# Minibinder design review: a Pseudomonadaceae phosphotransferase

Target sequence, possibly a single domain of the phosphotransferase: EGERPALPRANLHADLFRDNVLFDGPHLAGLIDFYNACSGWMLYDLAITLNDWCSNADGSLDPARARALLAAYANRRPFTALEAEHWPSMLRVACVRFWLSRLIAAEAFAGQDVLIHDPAEFEMRLAQRQNVEIHLPFAL

Starting binder, 77 residues: LSFGHKILPNGDVYFAFIDDDDDEKTIMLFRVSPNFSSIMPKFVSADDFDEDEFEPVTFEEMKEIVKKYLKALKKNQ

Predicted structure:
Amino acid sequence: EGERPALPRANLHADLFRDNVLFDGPHLAGLIDFYNACSGWMLYDLAITLNDWCSNADGSLDPARARALLAAYANRRPFTALEAEHWPSMLRVACVRFWLSRLIAAEAFAGQDVLIHDPAEFEMRLAQRQNVEIHLPFAL
Amino acid sequence: LSFGHKILPNGDVYFAFIDDDDDEKTIMLFRVSPNFSSIMPKFVSADDFDEDEFEPVTFEEMKEIVKKYLKALKKNQ
């Protein structure tokens, strides 16, 4: 009769790239571009954020930035054991999701004078996520 | 990671991305429609995923399938 625990869910922004965050000096002023907002796993939203905010140019995660962001998140909402188990998968699927979105945009706007982010950026990130060394700060 | 795709009778395509390195598979489906509406991921459990309905492909094959599909959509617009 036991049920497997489900990953925590909420209403997500689902696109928390730095481009969608506004600051007034050091203070958060707002969020924009809720185009991708949906109900889903909180861990997925975090993986999207980490891939954008904490990736180096070669696609690897910057340990200092990644651990700082994860620690700040954990201080607000402690991670579950199930979330710690799924973290590497969530990083990878988030990479694939935005790779696909950029590929779609590149084909849709090919030959137009429109700035399109390179899908290869997420291909490099996905390659780096095959060996995830930055784990969730999970404690009992 | 494993990849698959499925072409629906109305021309929509599902792309499947399967990460099975955990006890519970993470399966992400994208549905891409000709008008690009509702291109949001859908996460499904292994219990709800019917692999027989999807054609398995490599990552490089998936890239080429997506490019061909998108080019066909743009040409028809």

The site was mostly helical. The binder's strands covered a largely hydrophobic stretch running from the target's Trp41 and Tyr44 through Val93 to Ile104, while its helix lay along the target's Trp99, Leu103 and Glu107. An acidic binder loop sat near the target's Glu85, His86 and Arg92.

All structures and binding outcomes here were predicted by computer, not measured. Each candidate was built from and compared with the reference, the best design up to that point.

## 1. Asp19Asn + Glu24Asp + Asp52Leu + Phe59Glu

Strand residue Asp19 had hydrogen-bonded to the target's Ser89 and formed a salt bridge with its Arg92. Among the loop residues, Glu24 touched target Arg4 and Asp52 had no stable partner. Helix residue Phe59 rested on target Trp99 and Glu123.

Computed binding went down. The binder shifted, and although Asp24 paired with Arg4, neutral Asn19 lost the salt bridge and Glu59 brought negative charge close to Glu123. Either electrostatic change could have hurt.

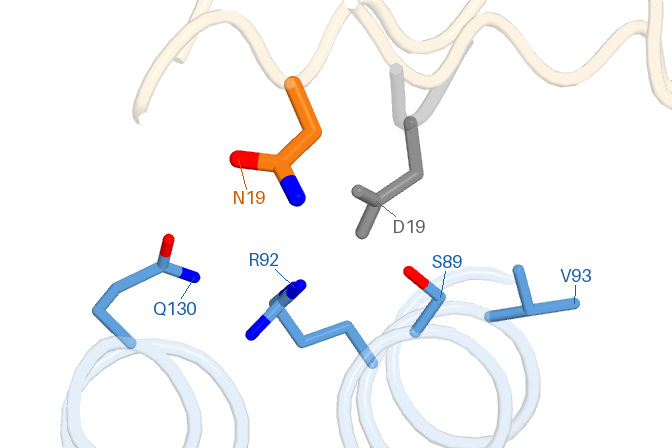
Asp19Asn near target Ser89 and Arg92, with the old side chain gray, the new one orange and target residues blue. Here and below, any dashes link polar atoms that lie close in one sampled model; only those that persist from model to model count as bonds in the text.

## 2. Glu24Asp + Phe59Leu

Again the starting residues were Glu24, against target Arg4, and Phe59, against target Trp99 and Glu123.

Computed binding went up, and this candidate became the reference, carrying both mutations forward. Asp24 only grazed the target's Leu82, Glu85 and His86. Leu59 kept the Trp99 contact, and binder Val66 now reached target Ile104. A smaller hydrophobic side chain may have let the helix settle, though neither mutation was tested alone.

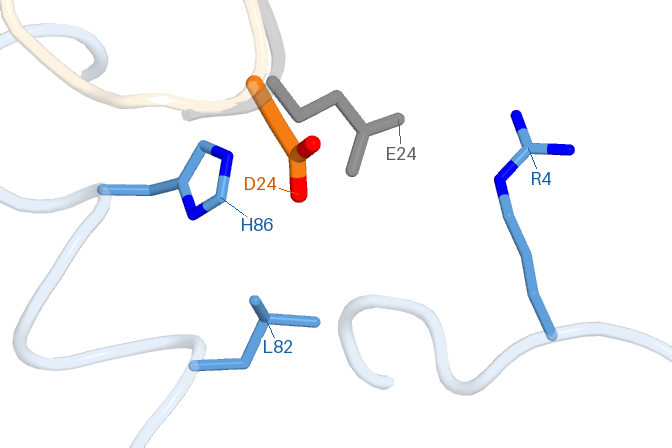
Glu24Asp with target Arg4, Leu82 and His86.

## 3. Asp24Ala + Pro41Ile + Asp47Glu + Val66Ile

Loop residues Asp24 and Asp47 had been at the fringe of the interface. Strand residue Pro41 touched target Arg97, and helix residue Val66 sat against target Leu103 and Ile104.

Computed binding fell sharply. In an altered pose, Ala24 met target His86, Ile41 added target Phe23, and Glu47 made no lasting contact. Ile66 traded Ile104 for target Leu100. Extra bulk at 41 or 66 may have displaced the binder.

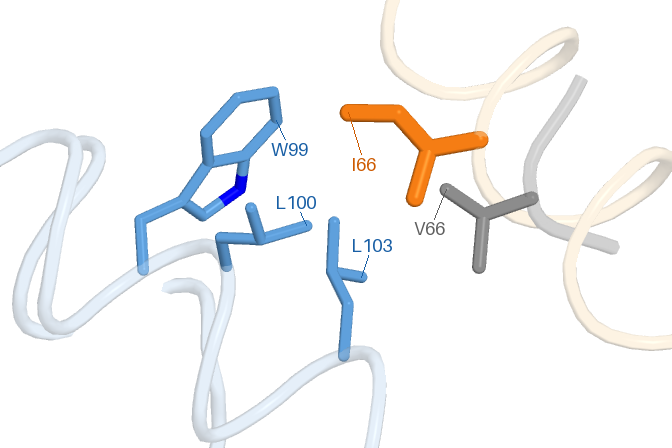
Val66Ile with target Trp99, Leu100 and Leu103, the old binder laid onto the new pose.

## 4. Asp19Glu + Asp21Glu + Val32Asp + Phe43Met

Asp19 and loop residue Asp21 had both paired with target Arg92. On the strands, Val32 brushed target Ile104, and Phe43 nestled among the target's Trp41, Tyr44, Met90 and Val93.

The result was a large drop in computed binding. The binder moved, Glu19 kept its salt bridge but lost target Ser89, and Glu21 and Asp32 had no steady partners. Met43 retained only Trp41 of its cluster, turning toward target Leu7 and His86. Lost polar contacts and lost aromatic packing were both plausible causes.

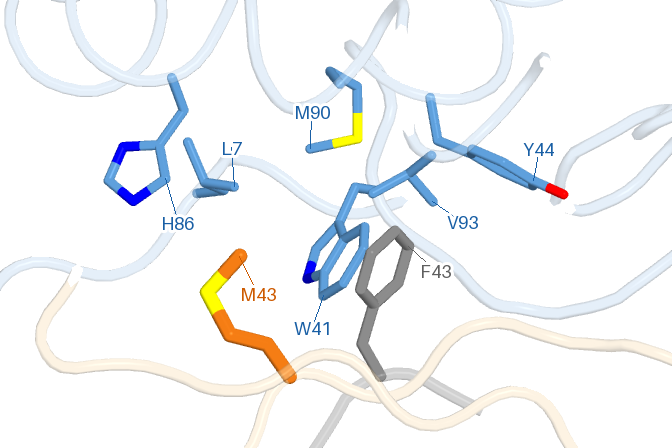
Phe43Met among target Leu7, Trp41, Tyr44, His86, Met90 and Val93.

## 5. Asp23Val + Lys74Glu

Loop residue Asp23 had been near the like-charged target Glu85. Lys74, at the helix end, hydrogen-bonded to the backbone of target Glu107 and touched Ala108 beside it.

Computed binding went down steeply. Val23 removed the repulsion, but Glu74 lost its hold, and binder Leu70 left target Ile104. A carboxylate cannot donate a hydrogen bond to a backbone carbonyl, so the helix probably lost an anchor.

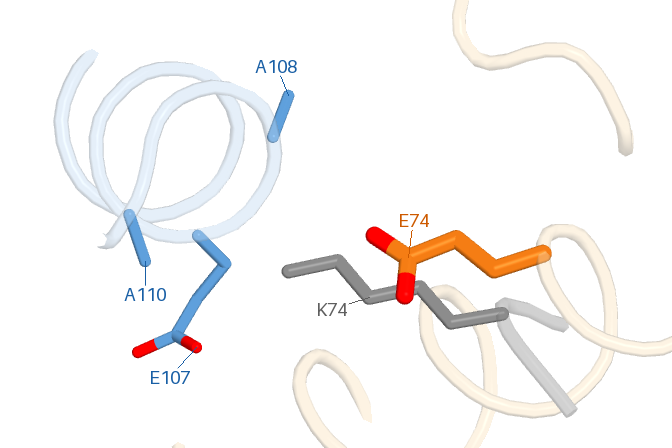
Lys74Glu beside target Glu107, Ala108 and Ala110.

## 6. Asp24Glu + Met62Tyr

Asp24 had made only glancing contacts, while helix residue Met62 leaned on target Trp99.

This pair lowered computed binding. Glu24 formed a salt bridge with target Arg4, and Tyr62 stayed on Trp99. Further along the helix, however, Val66 lost target Ile104 and Lys67 lost target Glu107, suggesting that the rigid ring disturbed how the helix lay.

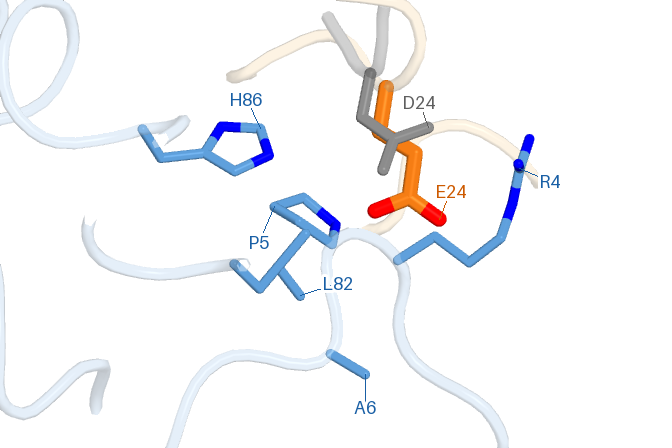
Asp24Glu with target Arg4, Pro5, Leu82 and His86.

## 7. Asp19Thr + Asp24Tyr + Met28Glu + Lys63Val

Asp19 had held target Ser89 and Arg92, and Asp24 was peripheral. Strand residue Met28 contacted target Tyr44 and Val93. Helix residue Lys63 lay across target Trp99 and Leu103 and paired with Glu123.

Computed binding dropped heavily, and the binder could not be placed reliably. Removing two salt-bridging residues while putting a charge on a hydrophobic patch offered several possible explanations.

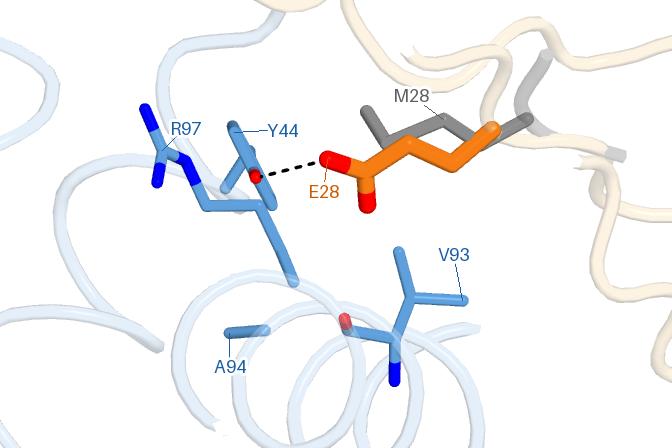
Met28Glu near target Tyr44, Val93 and Arg97.

## 8. Phe30Tyr + Lys74Thr

Strand residue Phe30 had covered the target's Val96, Arg97 and Leu100, and Lys74 had bonded to the target backbone at Glu107.

Computed binding declined. Tyr30 gained a hydrogen bond to target Ser101 but left Val96 as the binder repositioned, and binder Phe17 lost target Arg92 and Val93. Thr74 was probably too short to replace the lysine. The new bond apparently did not cover these losses.

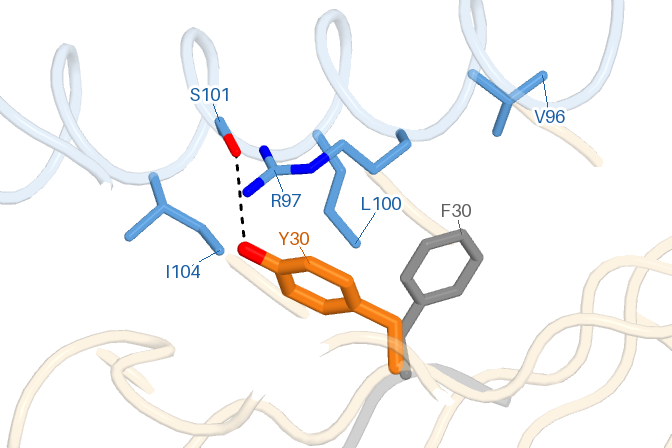
Phe30Tyr with target Val96, Arg97, Leu100 and Ser101.

## 9. Met62Phe + Lys63Gln

Both helix residues had touched target Trp99, with Lys63 also reaching target Leu103 and Glu123.

Computed binding went down by a wide margin. Both replacements contacted only Trp99, so the Glu123 salt bridge was gone. As with tyrosine at 62, binder Val66 and Lys67 lost target Ile104 and Glu107. The ring and the missing charge may both have contributed.

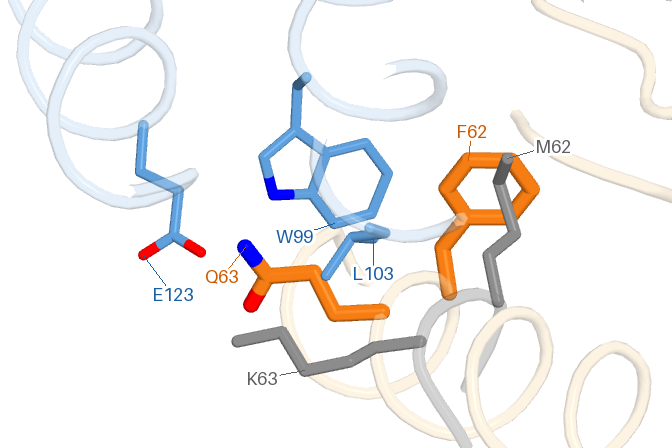
Met62Phe + Lys63Gln against target Trp99, Leu103 and Glu123.

## 10. Phe30Tyr + Phe43Arg

These strand phenylalanines had occupied separate target patches, Phe30 around Leu100 and Phe43 around Trp41, Tyr44, Met90 and Val93.

The candidate's computed binding went down. Tyr30 kept its packing and hydrogen-bonded to the backbone of target Val93, whereas Arg43 held only Trp41. That pointed toward position 43, where a charged group would suit the nonpolar surroundings poorly.

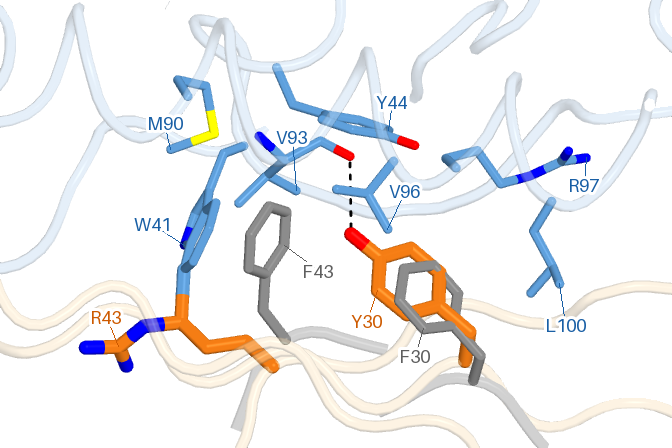
Phe30Tyr + Phe43Arg with target Trp41, Tyr44, Val93, Arg97 and Leu100.

## 11. Phe17Pro + Asp19Glu + Asp21Tyr + Asp22Glu

Strand residue Phe17 had rested on the target's Arg92, Val93 and Val96. Asp19 and Asp21 paired with that arginine, and loop residue Asp22 abutted target Glu85.

Computed binding decreased. Pro17 kept only Val93, Glu19 scarcely reached the target, Tyr21 swung to target Trp41 and His86, and Glu22 had no regular partner. Losing both Arg92 salt bridges was probably costly, and proline also interrupts a strand's hydrogen bonding.

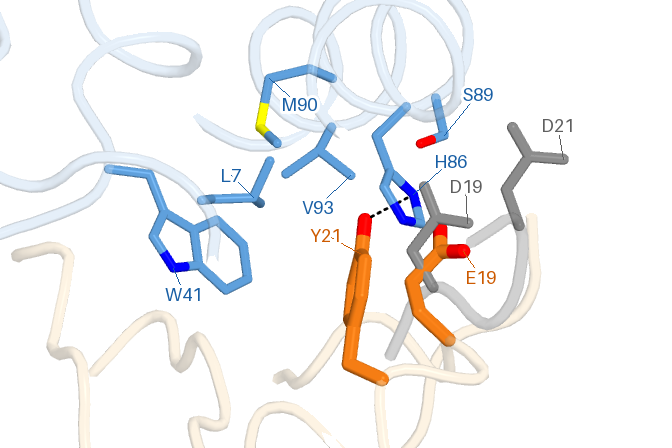
Asp19Glu + Asp21Tyr near target Trp41, His86, Ser89 and Val93, the old binder laid onto the new pose.

## 12. Asp23Lys + Phe30Tyr

Asp23 had faced the negative charge of target Glu85, and Phe30 had lain on target Val96, Arg97 and Leu100.

Computed binding went down, even though Lys23 formed a salt bridge with Glu85. The binder slid, Tyr30 left Val96 without gaining a hydrogen bond, and binder Ile39 lost Leu100. With every Tyr30 candidate scoring lower, the hydroxyl was suspect, though never isolated.

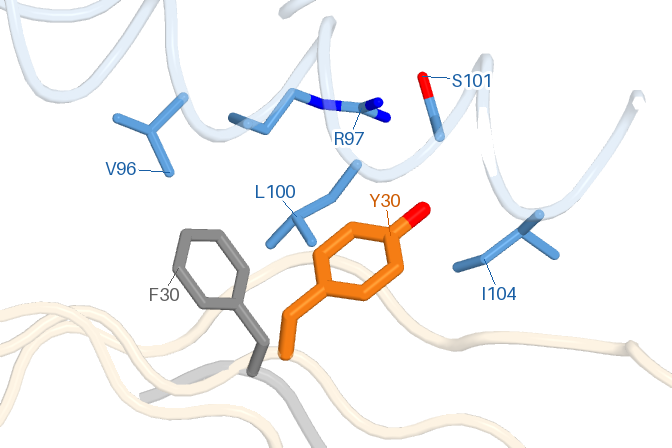
Phe30Tyr near target Val96, Arg97, Leu100 and Ile104.

## 13. Phe43Lys + Val66Ile

Phe43 had sat in the target's Trp41 cluster, and Val66 against target Leu103 and Ile104.

Here computed binding fell a long way. Lys43 touched only Trp41 and Ile66 only Leu103. With no other contacts changing, poorer hydrophobic packing at one or both positions was the likely cause.

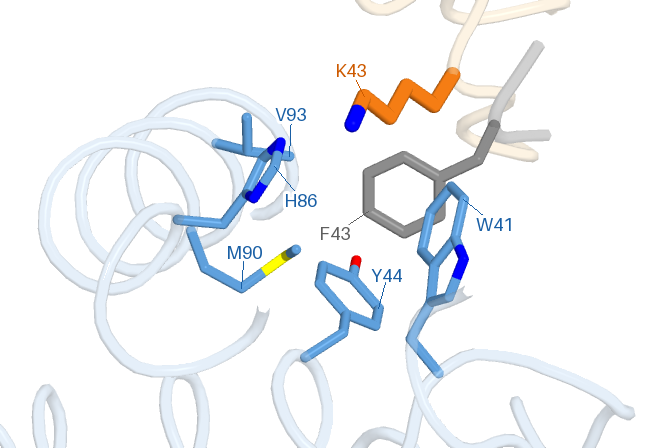
Phe43Lys among target Trp41, Tyr44, Met90 and Val93.

## 14. Phe43Trp + Ser45Trp

Phe43 had contacted target Trp41, Tyr44, Met90 and Val93, while loop residue Ser45 just skimmed target Arg4.

Computed binding was lower. Trp43 kept Trp41 and Met90 but exchanged Tyr44 and Val93 for target Leu7 and His86. Trp45 lay on target Arg4 and Pro5, and binder Met28 also lost Tyr44. The larger ring at 43 may not have fitted where phenylalanine did.

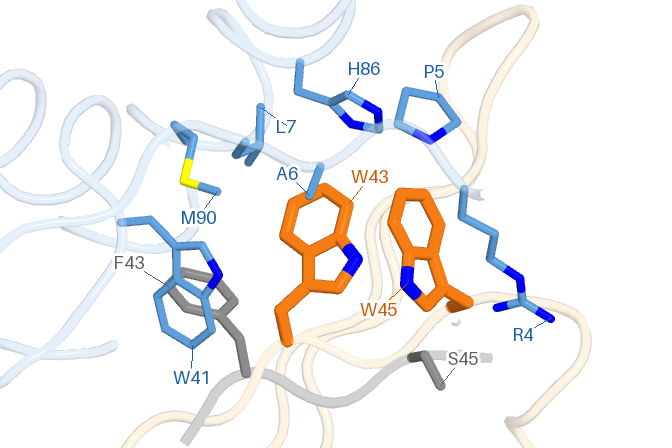
Phe43Trp + Ser45Trp with target Arg4, Pro5, Trp41, His86 and Met90.

## 15. Leu1Phe + Asp22Glu + Asp47Val + Leu59Phe

Loop residues Leu1 and Asp47 had only faint contacts. Asp22 adjoined target Glu85, and Leu59 touched target Trp99.

Computed binding went down. Yet Phe1 settled on target Arg92, Leu126 and Gln130, Glu22 hydrogen-bonded to target Ser89, and Phe59 added target Glu123 and Leu126. Only Val47 had no partner. These contacts did not explain the result, although it agreed with candidate 2 in favoring leucine at 59.

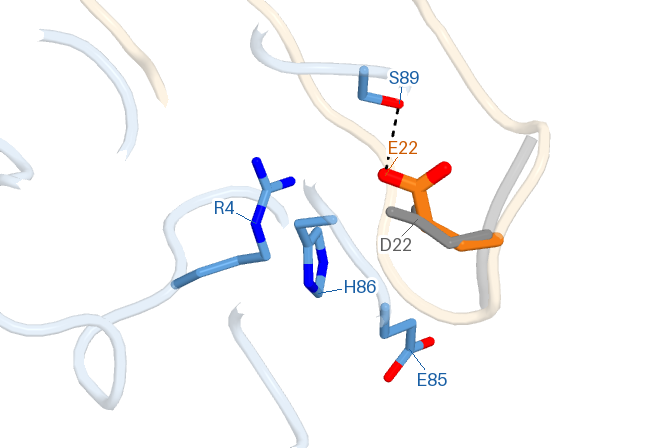
Asp22Glu near target Glu85, His86 and Ser89.

## 16. Asp19His + Val66Asp

Asp19 had engaged target Ser89 and Arg92, while Val66 sat on target Leu103 and Ile104.

A steep fall in computed binding followed, with no dependable binding position. Histidine lacks the negative charge that complements arginine, and aspartate is costly to bury against hydrocarbon, so either mutation could have been responsible.

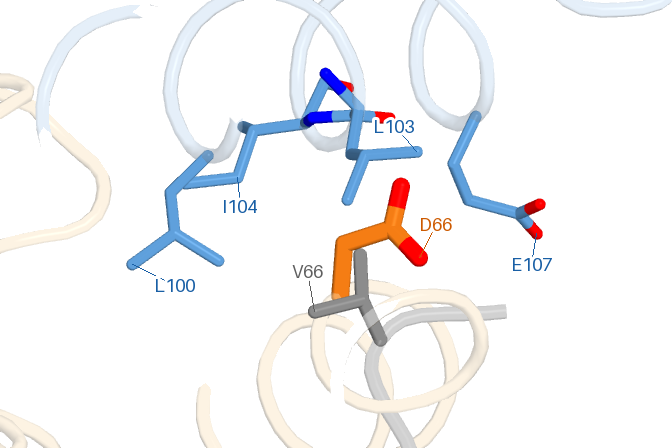
Val66Asp near target Leu100, Leu103, Ile104 and Glu107.

## 17. Phe43Leu + Lys63Gln

Phe43 had spanned the target's Trp41 cluster, and Lys63 had combined packing with a salt bridge to target Glu123.

Computed binding went far down. Leu43 reached only Trp41, suggesting that hydrophobicity alone was not enough there. Gln63 still lay on target Trp99 and Leu103 but lacked the charge to pair with Glu123.

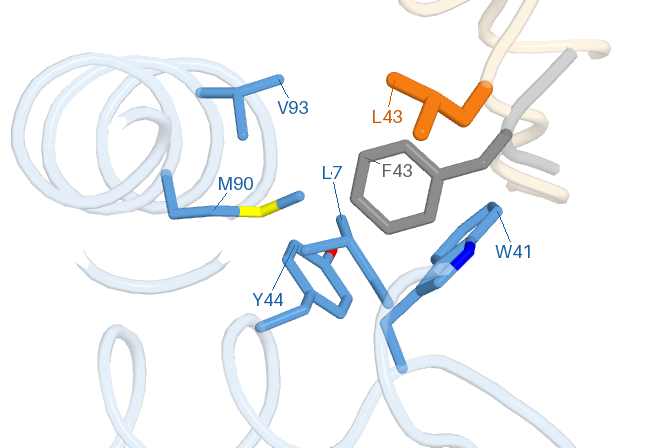
Phe43Leu among target Trp41, Tyr44, Met90 and Val93.

## 18. Asp22Ser + Pro41Asp + Ser45Lys + Lys63Arg

Asp22 had sat beside the like-charged target Glu85, Pro41 touched target Arg97, Ser45 grazed target Arg4, and Lys63 paired with target Glu123.

Computed binding went up, and all four mutations entered the reference. Ser22 removed a repulsion and hydrogen-bonded to target His86. Asp41 formed a salt bridge with Arg97 and a hydrogen bond to target Tyr44. Lys45 paired with target Asp33, while Arg63 preserved the lysine's contacts. Better charge matching around the hydrophobic center probably helped, but no single mutation could be credited.

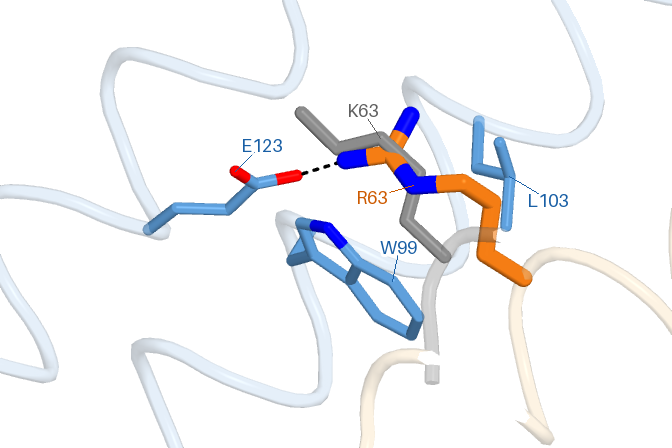
Lys63Arg with target Trp99, Leu103 and Glu123.

## The final design

Candidate 18 was best overall, with a confidently modelled interface and far better computed binding than the start. It carried Asp22Ser + Glu24Asp + Pro41Asp + Ser45Lys + Phe59Leu + Lys63Arg.

Final sequence: LSFGHKILPNGDVYFAFIDDDSDDKTIMLFRVSPNFSSIMDKFVKADDFDEDEFEPVTLEEMREIVKKYLKALKKNQ

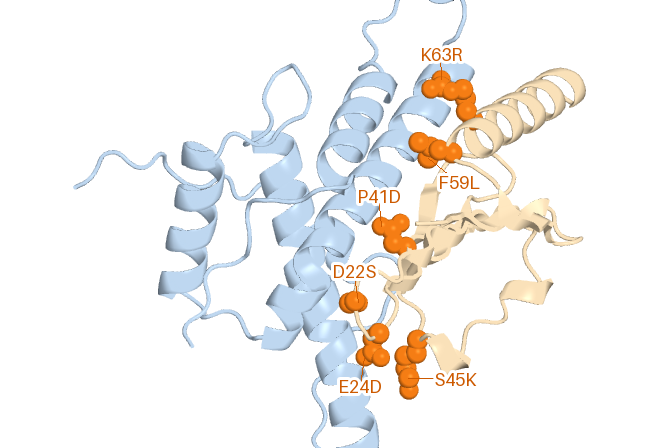
The final complex, target pale blue and binder pale orange, with side chains that differ from the start as orange spheres.

## What the predictions favored

Because mutations always came in groups, these preferences were inferences. The predictions favored a closely fitted hydrophobic center: binder Phe43 and Met28 at the target's Trp41 and Tyr44, Phe17 and Phe30 along its Val93 to Leu100 stretch, Leu59 and Met62 on its Trp99, and Val66 on its Leu103 and Ile104.

Around that center, they favored complementary polar groups: aspartates at binder positions 19 and 21 for target Arg92, lysine or arginine at 63 for target Glu123, and Lys74 for the target backbone at Glu107. Ser22, Asp41 and Lys45, facing the target's His86, Arg97 and Asp33 respectively, were supported only as a set with Arg63.

The changes to avoid, on these predictions, were replacing Asp19 or Phe43, removing positive charge from 63 or 74, putting acids at 28, 59 or 66, and adding bulk at 30, 62 or 66. New contacts at the rim did not raise computed binding when central packing was lost alongside them.